Client: How does a nanobody grip a helical surface where nonpolar side chains, which favor burial, lie among charged ones, which favor water? My target is a DUF3572 family protein from Labrys, possibly just one domain of it.

Target sequence: MFRQTAGQAAQKQRAEEIATSALGFIAADEDRLNGFFTATGLSPDEIRSAAAKPGFLASVLQHVLSDEESAASFAAENGLSPEDLQRTAFQLGIRWD

Starting nanobody: QWQLVESGGGLVQAGGSLRLSCTASGFTVSDYITGWYRQTAGNEREWVAFILPNGLTLYADSVKGRFTISRDNAKNTVYLQMNSLKPEDTAVYYCATLPPSGGRWRIYWGQGTPVTVSS

A model of the two together, with the target as the first chain:
């Protein structure tokens, strides 16, 4: 079994915490919420199973980062730099430029 | 008719604890993402915590380790246990649920319960 080092585990945990904040960000606004579900194709009936799957929070963050205005607002509300967002995307395996 | 009723707010000294309750009627709370937001004067509502239908709990960084969200399905109630309270936690706390409606997601809000943390 392969184990991460303590520093790598802390960075991964922080990335997951940032992705959790992205869920709170879209959930605060009905337009953001529905934008996420439209973009991913998830129906309201699928949320229980989707939320249990690995990568759900990463897909939420990827959606937030896919739009420049959303990414800027999210970063501002959470005190995140572009470097923070790039590190998070790397740790979660998502594409962001 | 769907309804969320919050209770348990009040005045507490810094370092103290409060437990907020959110009782749902008209729907089963465990079917949807349910959680807590808070709002200070002049600001947008800030997400605090969620509990998902599968029981997974999620927290904003600012409350992690101090707040615990839980659910009692028999009472159709979600709780927010707030420990080690700080003056910065002063806000109106809103329960919210994210149900589907007409093929879309909606955010249903309670009326709010004020929490004041004095120094």
């Amino acid at each position: 079994m392969f184990r991460q080092t303590a520093g790598q585990a802390a960075q991964k945990q922080r990335a997951e915490e940032i992705a959790t904040s992205a869920l709170g960000f879209i959930a605060a606004d009905e337009d953001r919420l529905n934008g996420f579900f439209t973009a991913t194709g998830l129906s309201p009936d699928e949320i229980r199973s989707a939320a249990a799957k690995p990568g759900f929070l990463a897909s939420v963050l990827q959606h937030v980062l896919s739009d420049e205005e959303s990414a800027a607002s999210f970063a501002a509300e959470n005190g995140l730099s572009p470097e923070d967002l790039q590190r998070t995307a790397f740790q979660l395996g998502i594409r962001w430029d | 008719q769907w309804q969320l009723v919050e209770s348990g707010g009040g005045l507490v000294q810094a370092g103290g604890s409060l437990r907020l309750s959110c009782t749902a009627s008209g729907f089963t709370v465990s079917d949807y993402i349910t959680g807590w937001y808070r709002q200070t004067a002049g600001n947008e509502r800030e997400w605090v915590a969620f509990i998902l239908p599968n029981g997974l709990t999620l927290y904003a960084d600012s409350v992690k380790g101090r707040f615990t969200i839980s659910r009692d399905n028999a009472k159709n109630t979600v709780y927010l246990q707030m420990n080690s309270l700080k003056p910065e936690d002063t806000a109106v706390y809103y329960c919210a649920t994210l149900p589907p409606s007409g093929g879309r997601w909606r955010i249903y809000w309670g009326q709010g319960t004020p929490v004041t943390v004095s120094s």

Consultant: It has to cover nonpolar surface without stranding charges, and the starting nanobody has no reliably modelled position on this target. All the structures and binding effects I describe are predictions rather than measurements. Each step edits the working design, meaning the best nanobody so far, and is compared with it.

Client: What does D31->Y/F50->Q/W105->F do?

Consultant: It ranks lower. These edits touch all three binding loops, CDR1, CDR2 and CDR3, but neither version docks convincingly, so contacts cannot explain the difference.

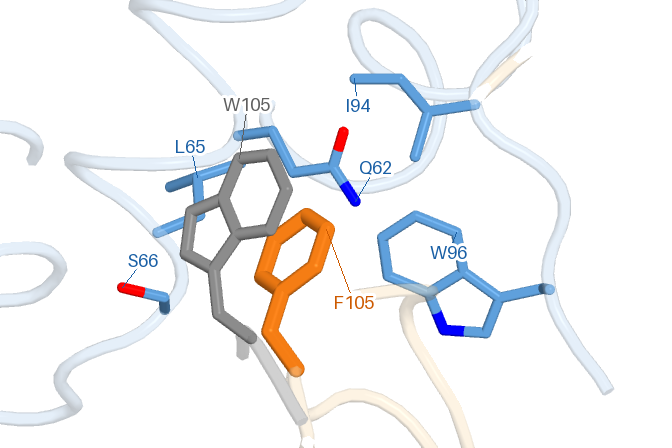
W105->F near target Q62, L65 and W96, with the old binder laid onto the new pose, the old side chain gray, the new one orange and target residues blue. The close-ups each come from a single predicted structure, whose polar contacts are dashed; the text counts only contacts that most of the models share.

Client: And L58->I/L98->I/P100->Y?

Consultant: Predicted binding is improved, and this becomes the working design. A defined interface appears: I58 in CDR2 rests against target L23, while in CDR3, I98 meets target L33 and Y100 meets target P44. All three cover nonpolar groups, and aromatic rings often stack well on proline. Removing the binder's proline may also let the loop rearrange, but no single edit can take the credit.

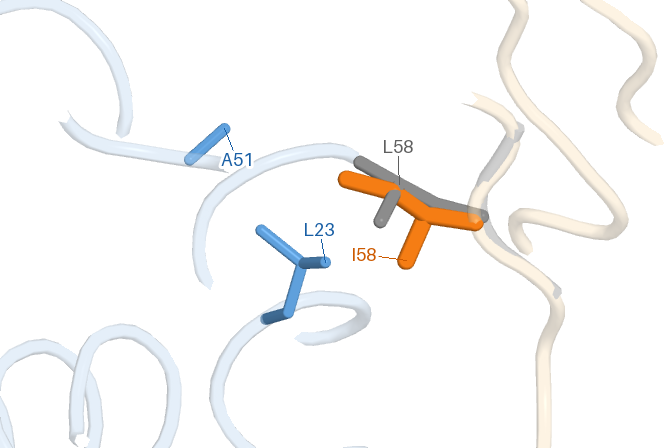
L58->I beside target L23 and A51, with the old binder laid onto the new pose.

Client: What about P53->R/Y100->R?

Consultant: It ranks far lower, with no dependable binding position. Binder P53 lies against target R48, so an arginine there may be repelled. The other edit removes the ring that covers target P44, and either could be responsible.

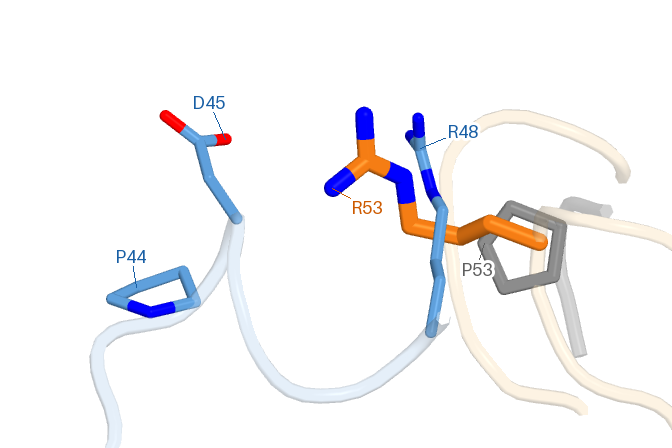
P53->R overlaid on the earlier pose, near target P44, D45 and R48.

Client: How does I33->Y/I107->R fare?

Consultant: It is computed to be strongly unfavorable, and the placement becomes uncertain. Binder I107 contacts target E30 and L33, with a backbone hydrogen bond to E30. Arginine might seem a natural partner for that glutamate, but may fit poorly against the leucine. Binder I33 only grazes target I47, and tyrosine could crowd that spot.

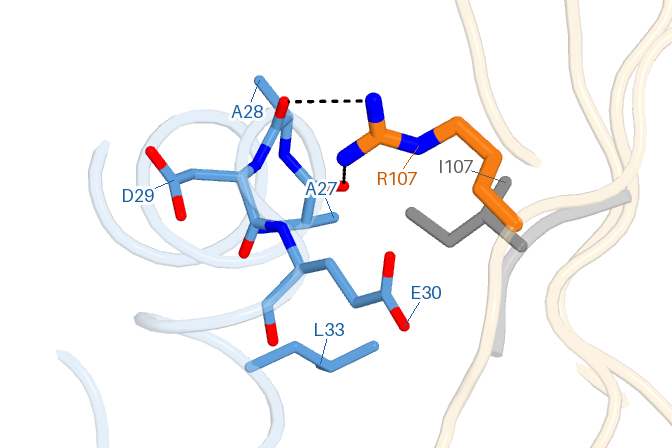
I107->R beside target D29, E30 and L33.

Client: And I33->V/P53->R/I98->V/Y100->R?

Consultant: Predicted binding is greatly reduced, with no clear docking. The two valines shorten side chains near target I47 and L33. The arginine pair already gives a large drop without them, so this says little about valine itself.

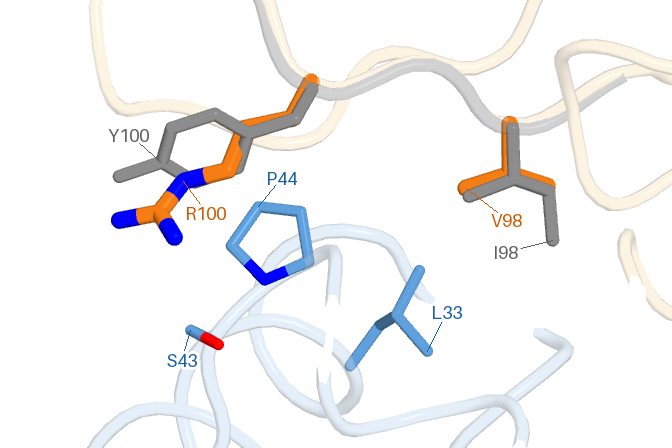
Y100->R/I98->V overlaid on the earlier pose, near target L33, S43 and P44.

Client: What happens with F50->Y/L52->F/Y100->E/W105->L?

Consultant: That variant ranks lower and cannot be placed reliably. In the working design, W105 nestles among target L33, N34, F37, P44 and I47, with a backbone hydrogen bond to N34. Leucine probably covers less of this mostly nonpolar patch. The other edits alter the partners of target A27, A51 and P44, so the cause may be shared.

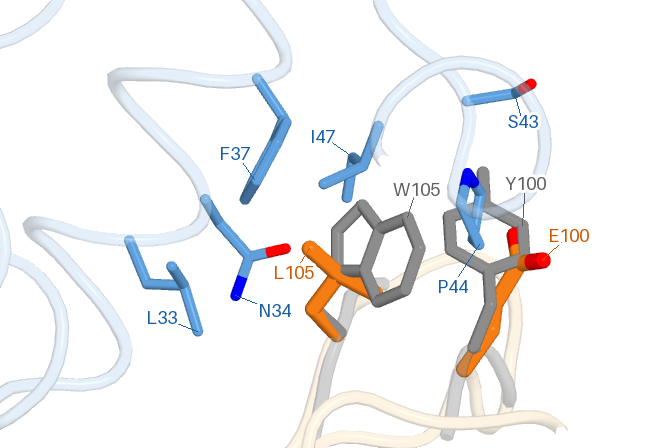
W105->L/Y100->E among target L33, F37, P44 and I47.

Client: What of L52->V/R104->S/W105->I?

Consultant: It is expected to hurt badly, and no clear interface remains. Isoleucine is hydrophobic but lacks tryptophan's broad, flat face. Valine also shortens the side chain reaching target A51, while serine replaces an arginine that only brushes target N34.

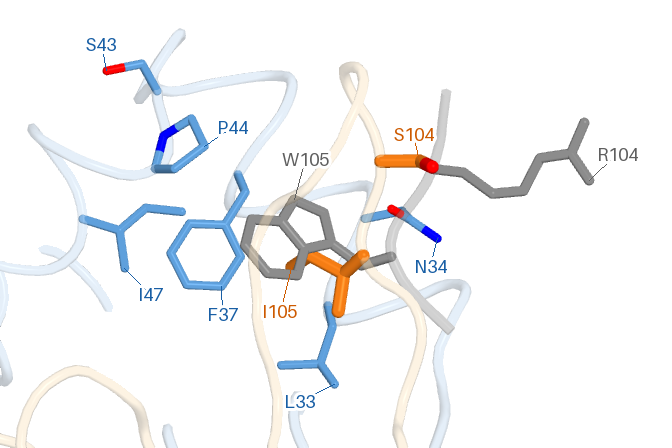
W105->I/R104->S near target L33, N34 and F37.

Client: And L52->V/N54->Y/W105->Y?

Consultant: Predicted binding is reduced, and the pose is uncertain. Tyrosine keeps binder position 105 aromatic, but brings a smaller ring and a hydroxyl to the patch around target F37. That may matter, as may the CDR2 edits beside target A51 and R48.

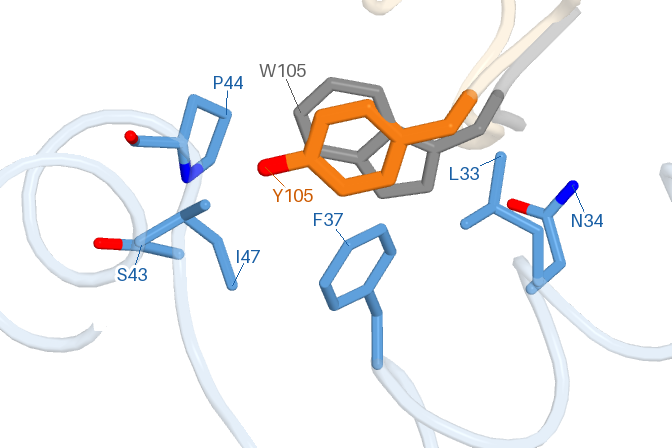
W105->Y among target L33, F37, P44 and I47.

Client: How about P53->R/L56->I/R104->L?

Consultant: This ranks far lower and has no settled position. Arginine again lands next to target R48, this time with binder Y100 intact, which fits charge repulsion. However, binder L56, lying against target A51 and A52, changes too, as does the residue skimming target N34.

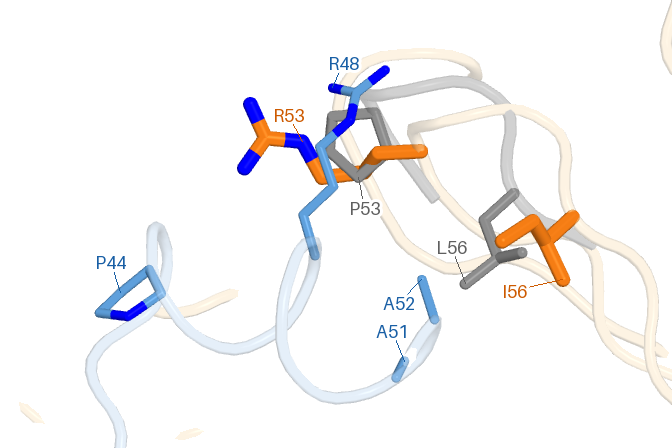
P53->R/L56->I near target R48, A51 and A52.

Client: What does F50->T/R104->N/W105->D give?

Consultant: It is computed to be very unfavorable, without a credible pose. Small polar groups replace two aromatic rings, one on target A27 and one in the patch around target F37. Burying aspartate there would probably cost its hydration with little in return.

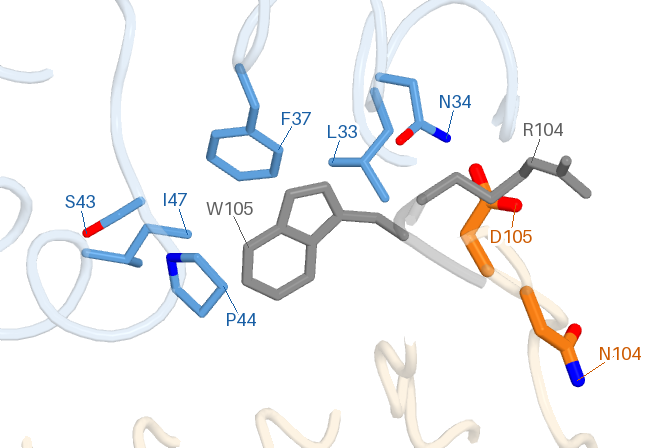
W105->D/R104->N overlaid on the earlier pose, near target N34, F37 and I47.

Client: And L52->V/W105->N/R106->Q?

Consultant: Predicted binding is sharply reduced, and docking is again unresolved. Asparagine is neutral, but seems too small and polar to stand in for tryptophan. The accompanying edits change a contact with target A51 and remove a positive charge near target E30.

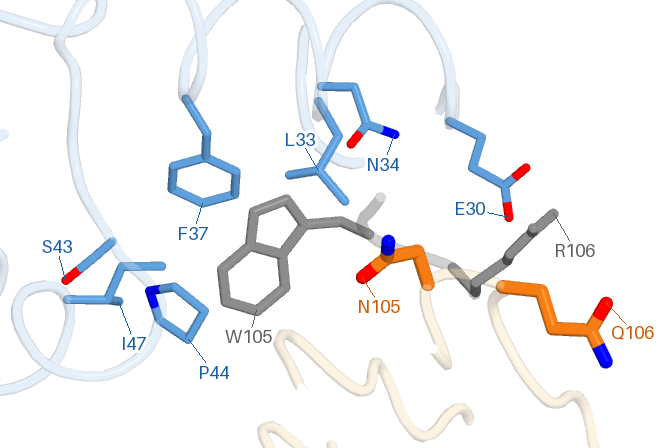
W105->N/R106->Q overlaid on the earlier pose, near target E30, L33 and F37.

Client: What about L52->E/R106->H?

Consultant: Predicted binding is essentially unchanged, so the edits are not kept. Binder position 52 trades packing against target A51 for a glancing contact with R48, and histidine, like the arginine it replaces, just reaches target E30. In the framework, Y37 gains contact with target A28, while E44 forms a salt bridge to target R32 and touches target E77. Binder I98 loses target L33, so gains and losses may cancel.

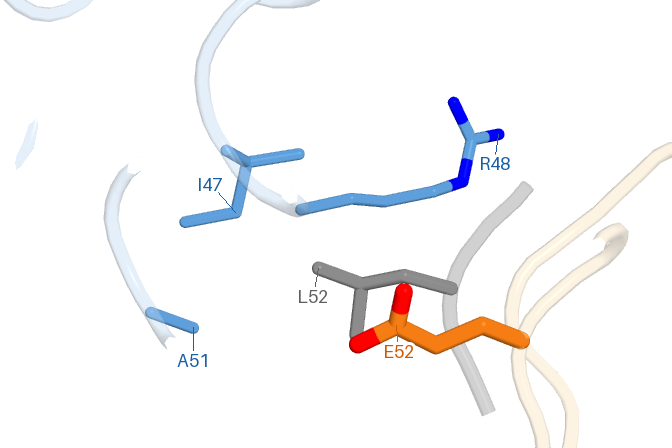
L52->E beside target I47, R48 and A51.

Client: How does P53->R/I98->V/R104->N/W105->F do?

Consultant: It ranks much lower, with no trustworthy placement. Valine and phenylalanine both shrink side chains that cover target L33, and arginine returns beside target R48. Any of these could contribute, so phenylalanine cannot be judged alone.

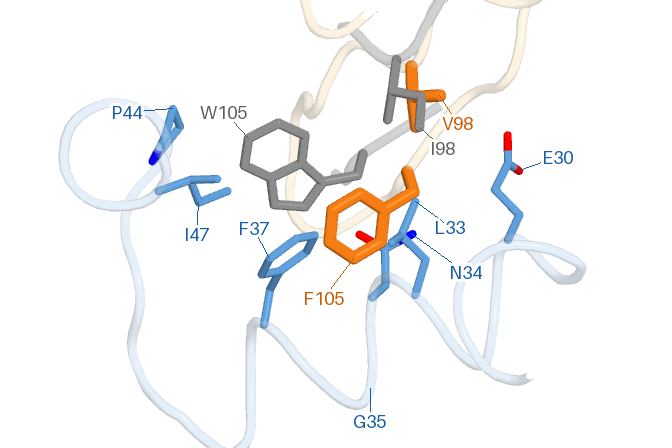
W105->F/I98->V overlaid on the earlier pose, near target L33, F37 and P44.

Client: And Y59->S/Y100->V/R104->H/I107->H?

Consultant: That set is expected to hurt greatly, and leaves the interface undefined. It takes the aromatic ring off target P44 and puts a polar ring where isoleucine meets target E30 and L33. Those seem likelier causes than the edits to binder Y59 and R104, which only skim target T20 and N34.

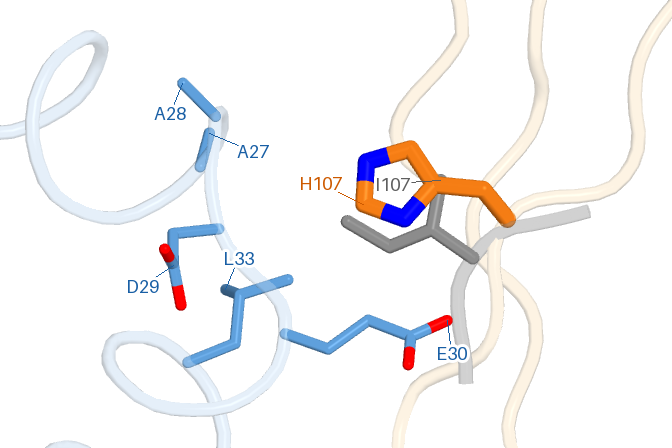
I107->H beside target D29, E30 and L33.

Client: What of T28->S/P53->R/L56->I/R106->K?

Consultant: It is computed to be highly unfavorable, and no firm pose emerges. Three edits are conservative: binder position 28 has no steady contact, 56 stays aliphatic by target A51 and A52, and 106 stays positive near target E30. Suspicion again falls on arginine facing target R48, although that edit never appears alone.

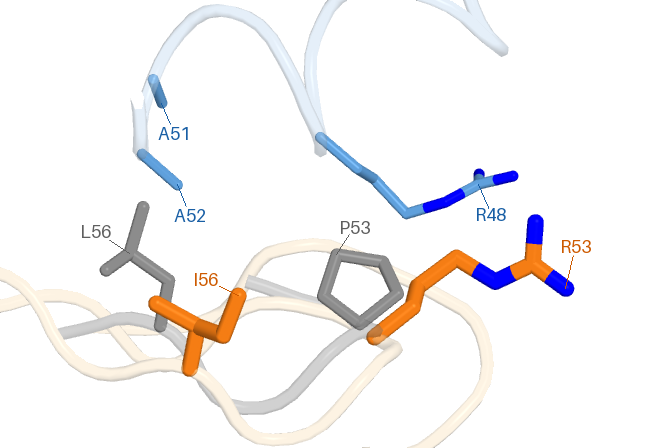
L56->I/P53->R near target R48, A51 and A52.

Client: How about I33->V/N54->D/R104->L?

Consultant: It ranks higher, and all three edits carry forward. Where binder N54 only grazes target R48, D54 packs against it and forms a salt bridge. Binder L104 also sits more fully against target N34 than arginine does. Meanwhile, V33 gives up a faint contact with target I47, and I98 loses target L33. Charge pairing is an attractive explanation, but the leucine may contribute too.

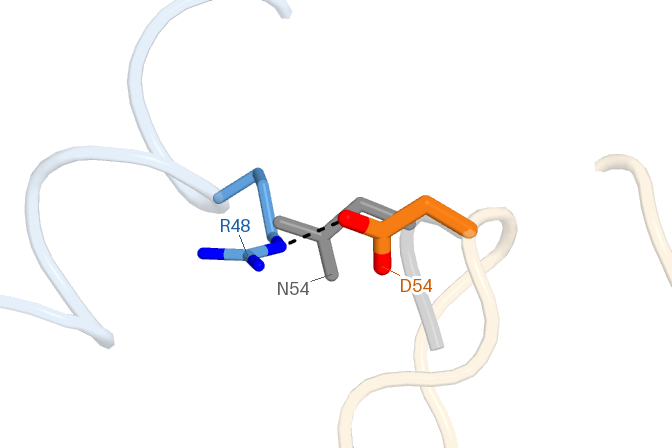
N54->D beside target R48.

Client: And L52->W/P53->E?

Consultant: The pair is computed to be favorable and joins the working design. By this stage, binder L52 only brushes target R48 and A51, whereas W52 lies against both, plausibly because a broad aromatic face suits arginine's flat, charged group. Neither proline nor glutamate at 53 holds a steady contact here, so any benefit from it may come through loop shape or longer-range attraction. Binder R106 also gains a salt bridge to target E30.

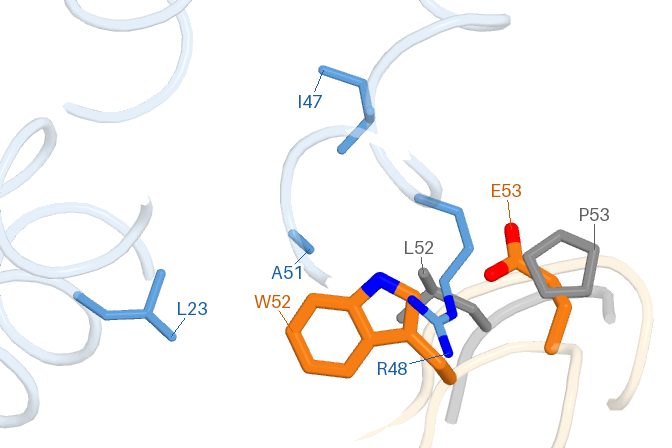
L52->W/P53->E near target I47, R48 and A51.

Client: What does L104->V/I107->D do?

Consultant: Predicted binding is severely reduced, and the nanobody loses its defined position. Aspartate replaces an isoleucine resting on target E30, so like charges may repel and disturb the backbone hydrogen bond there. Valine may also reach target N34 less well than leucine.

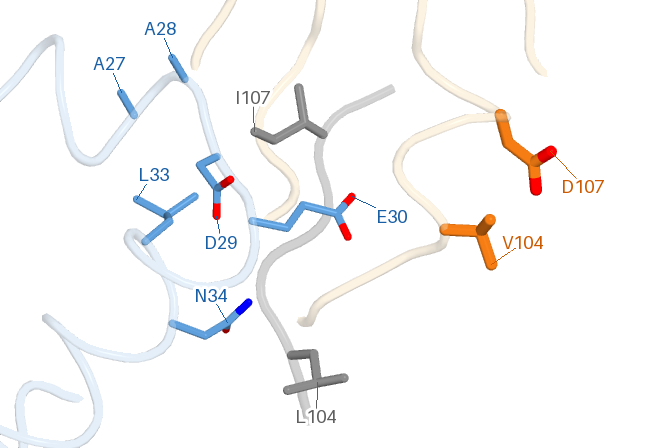
I107->D/L104->V overlaid on the earlier pose, near target D29, E30 and N34.

Client: And T34->V/L56->I/P99->F/G103->S?

Consultant: This step is expected to help, and its edits are kept. The contacts do not explain why. Binder I56 lies against target R48 just as L56 does, and binder positions 34, 99 and 103 have no steady contact before or after. Binder I58 even loses target L23, W105 loses its packing against target N34, and R106 loses its salt bridge. A change in loop shape is possible, but that is conjecture.

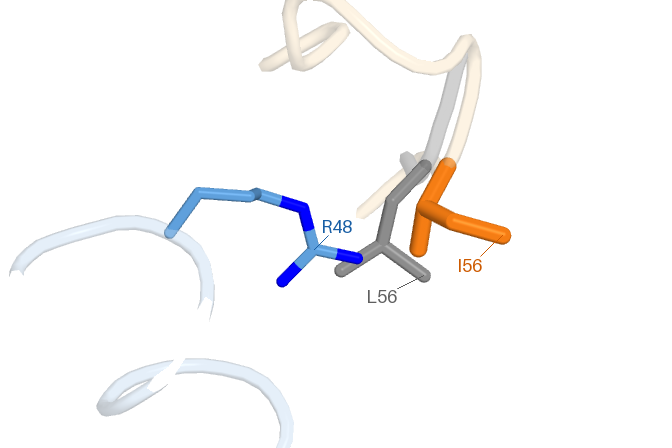
L56->I beside target R48.

Client: Which design comes out best overall?

Consultant: The one from that step. It ranks far higher than the start, with moderate confidence in its predicted interface, and carries I33->V/T34->V/L52->W/P53->E/N54->D/L56->I/L58->I/L98->I/P99->F/P100->Y/G103->S/R104->L.

Its sequence: QWQLVESGGGLVQAGGSLRLSCTASGFTVSDYVVGWYRQTAGNEREWVAFIWEDGITIYADSVKGRFTISRDNAKNTVYLQMNSLKPEDTAVYYCATIFYSGSLWRIYWGQGTPVTVSS

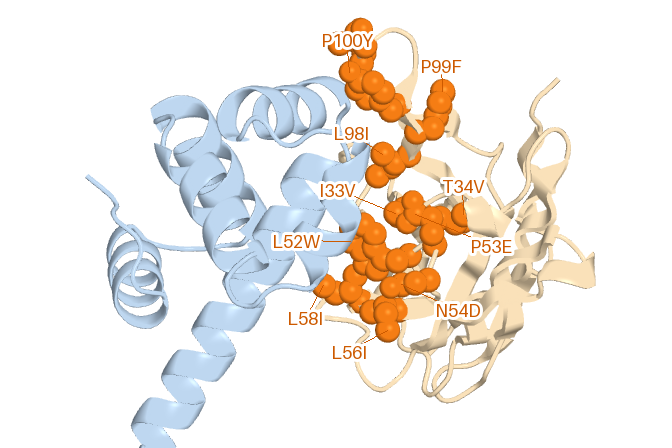
The whole final complex, with the target pale blue, the binder pale orange and side chains that differ from the start as orange spheres.

Client: So what does this target want from a binder?

Consultant: The predictions favor a largely nonpolar CDR3 face built around W105, which covers target L33, F37, P44 and I47 and keeps its backbone hydrogen bond to N34. Around it they favor an aromatic Y100 on target P44, aliphatic I98 and L104 on target L33 and N34, and I107 against target D29, E30 and L33, with a backbone hydrogen bond to E30.

In CDR2, they favor surrounding target R48 with aromatic W52, acidic D54 and aliphatic I56. Binder F50 adds nonpolar cover over target L23 and A27, as does I58 over target T20 and L57. The framework takes part too: Y37 hydrogen-bonds to the backbone of target A27, W47 covers target T20 and G24, and E44 pairs with target R32.

Client: And what should a binder avoid?

Consultant: The predictions disfavor every variant that replaces binder W105, Y100 or I107, or puts arginine at 53. These edits always come with others, so the warnings rest on recurring patterns. Company matters, since I33->V, L56->I and R104->L each appear in both losing and winning steps. Binder E44 and D61 also sit near the like charges of target E77 and E17, possible liabilities that no step tests. Overall, the predictions favor keeping the nonpolar patch well covered and offering target R48 an acid and an aromatic face rather than another positive charge.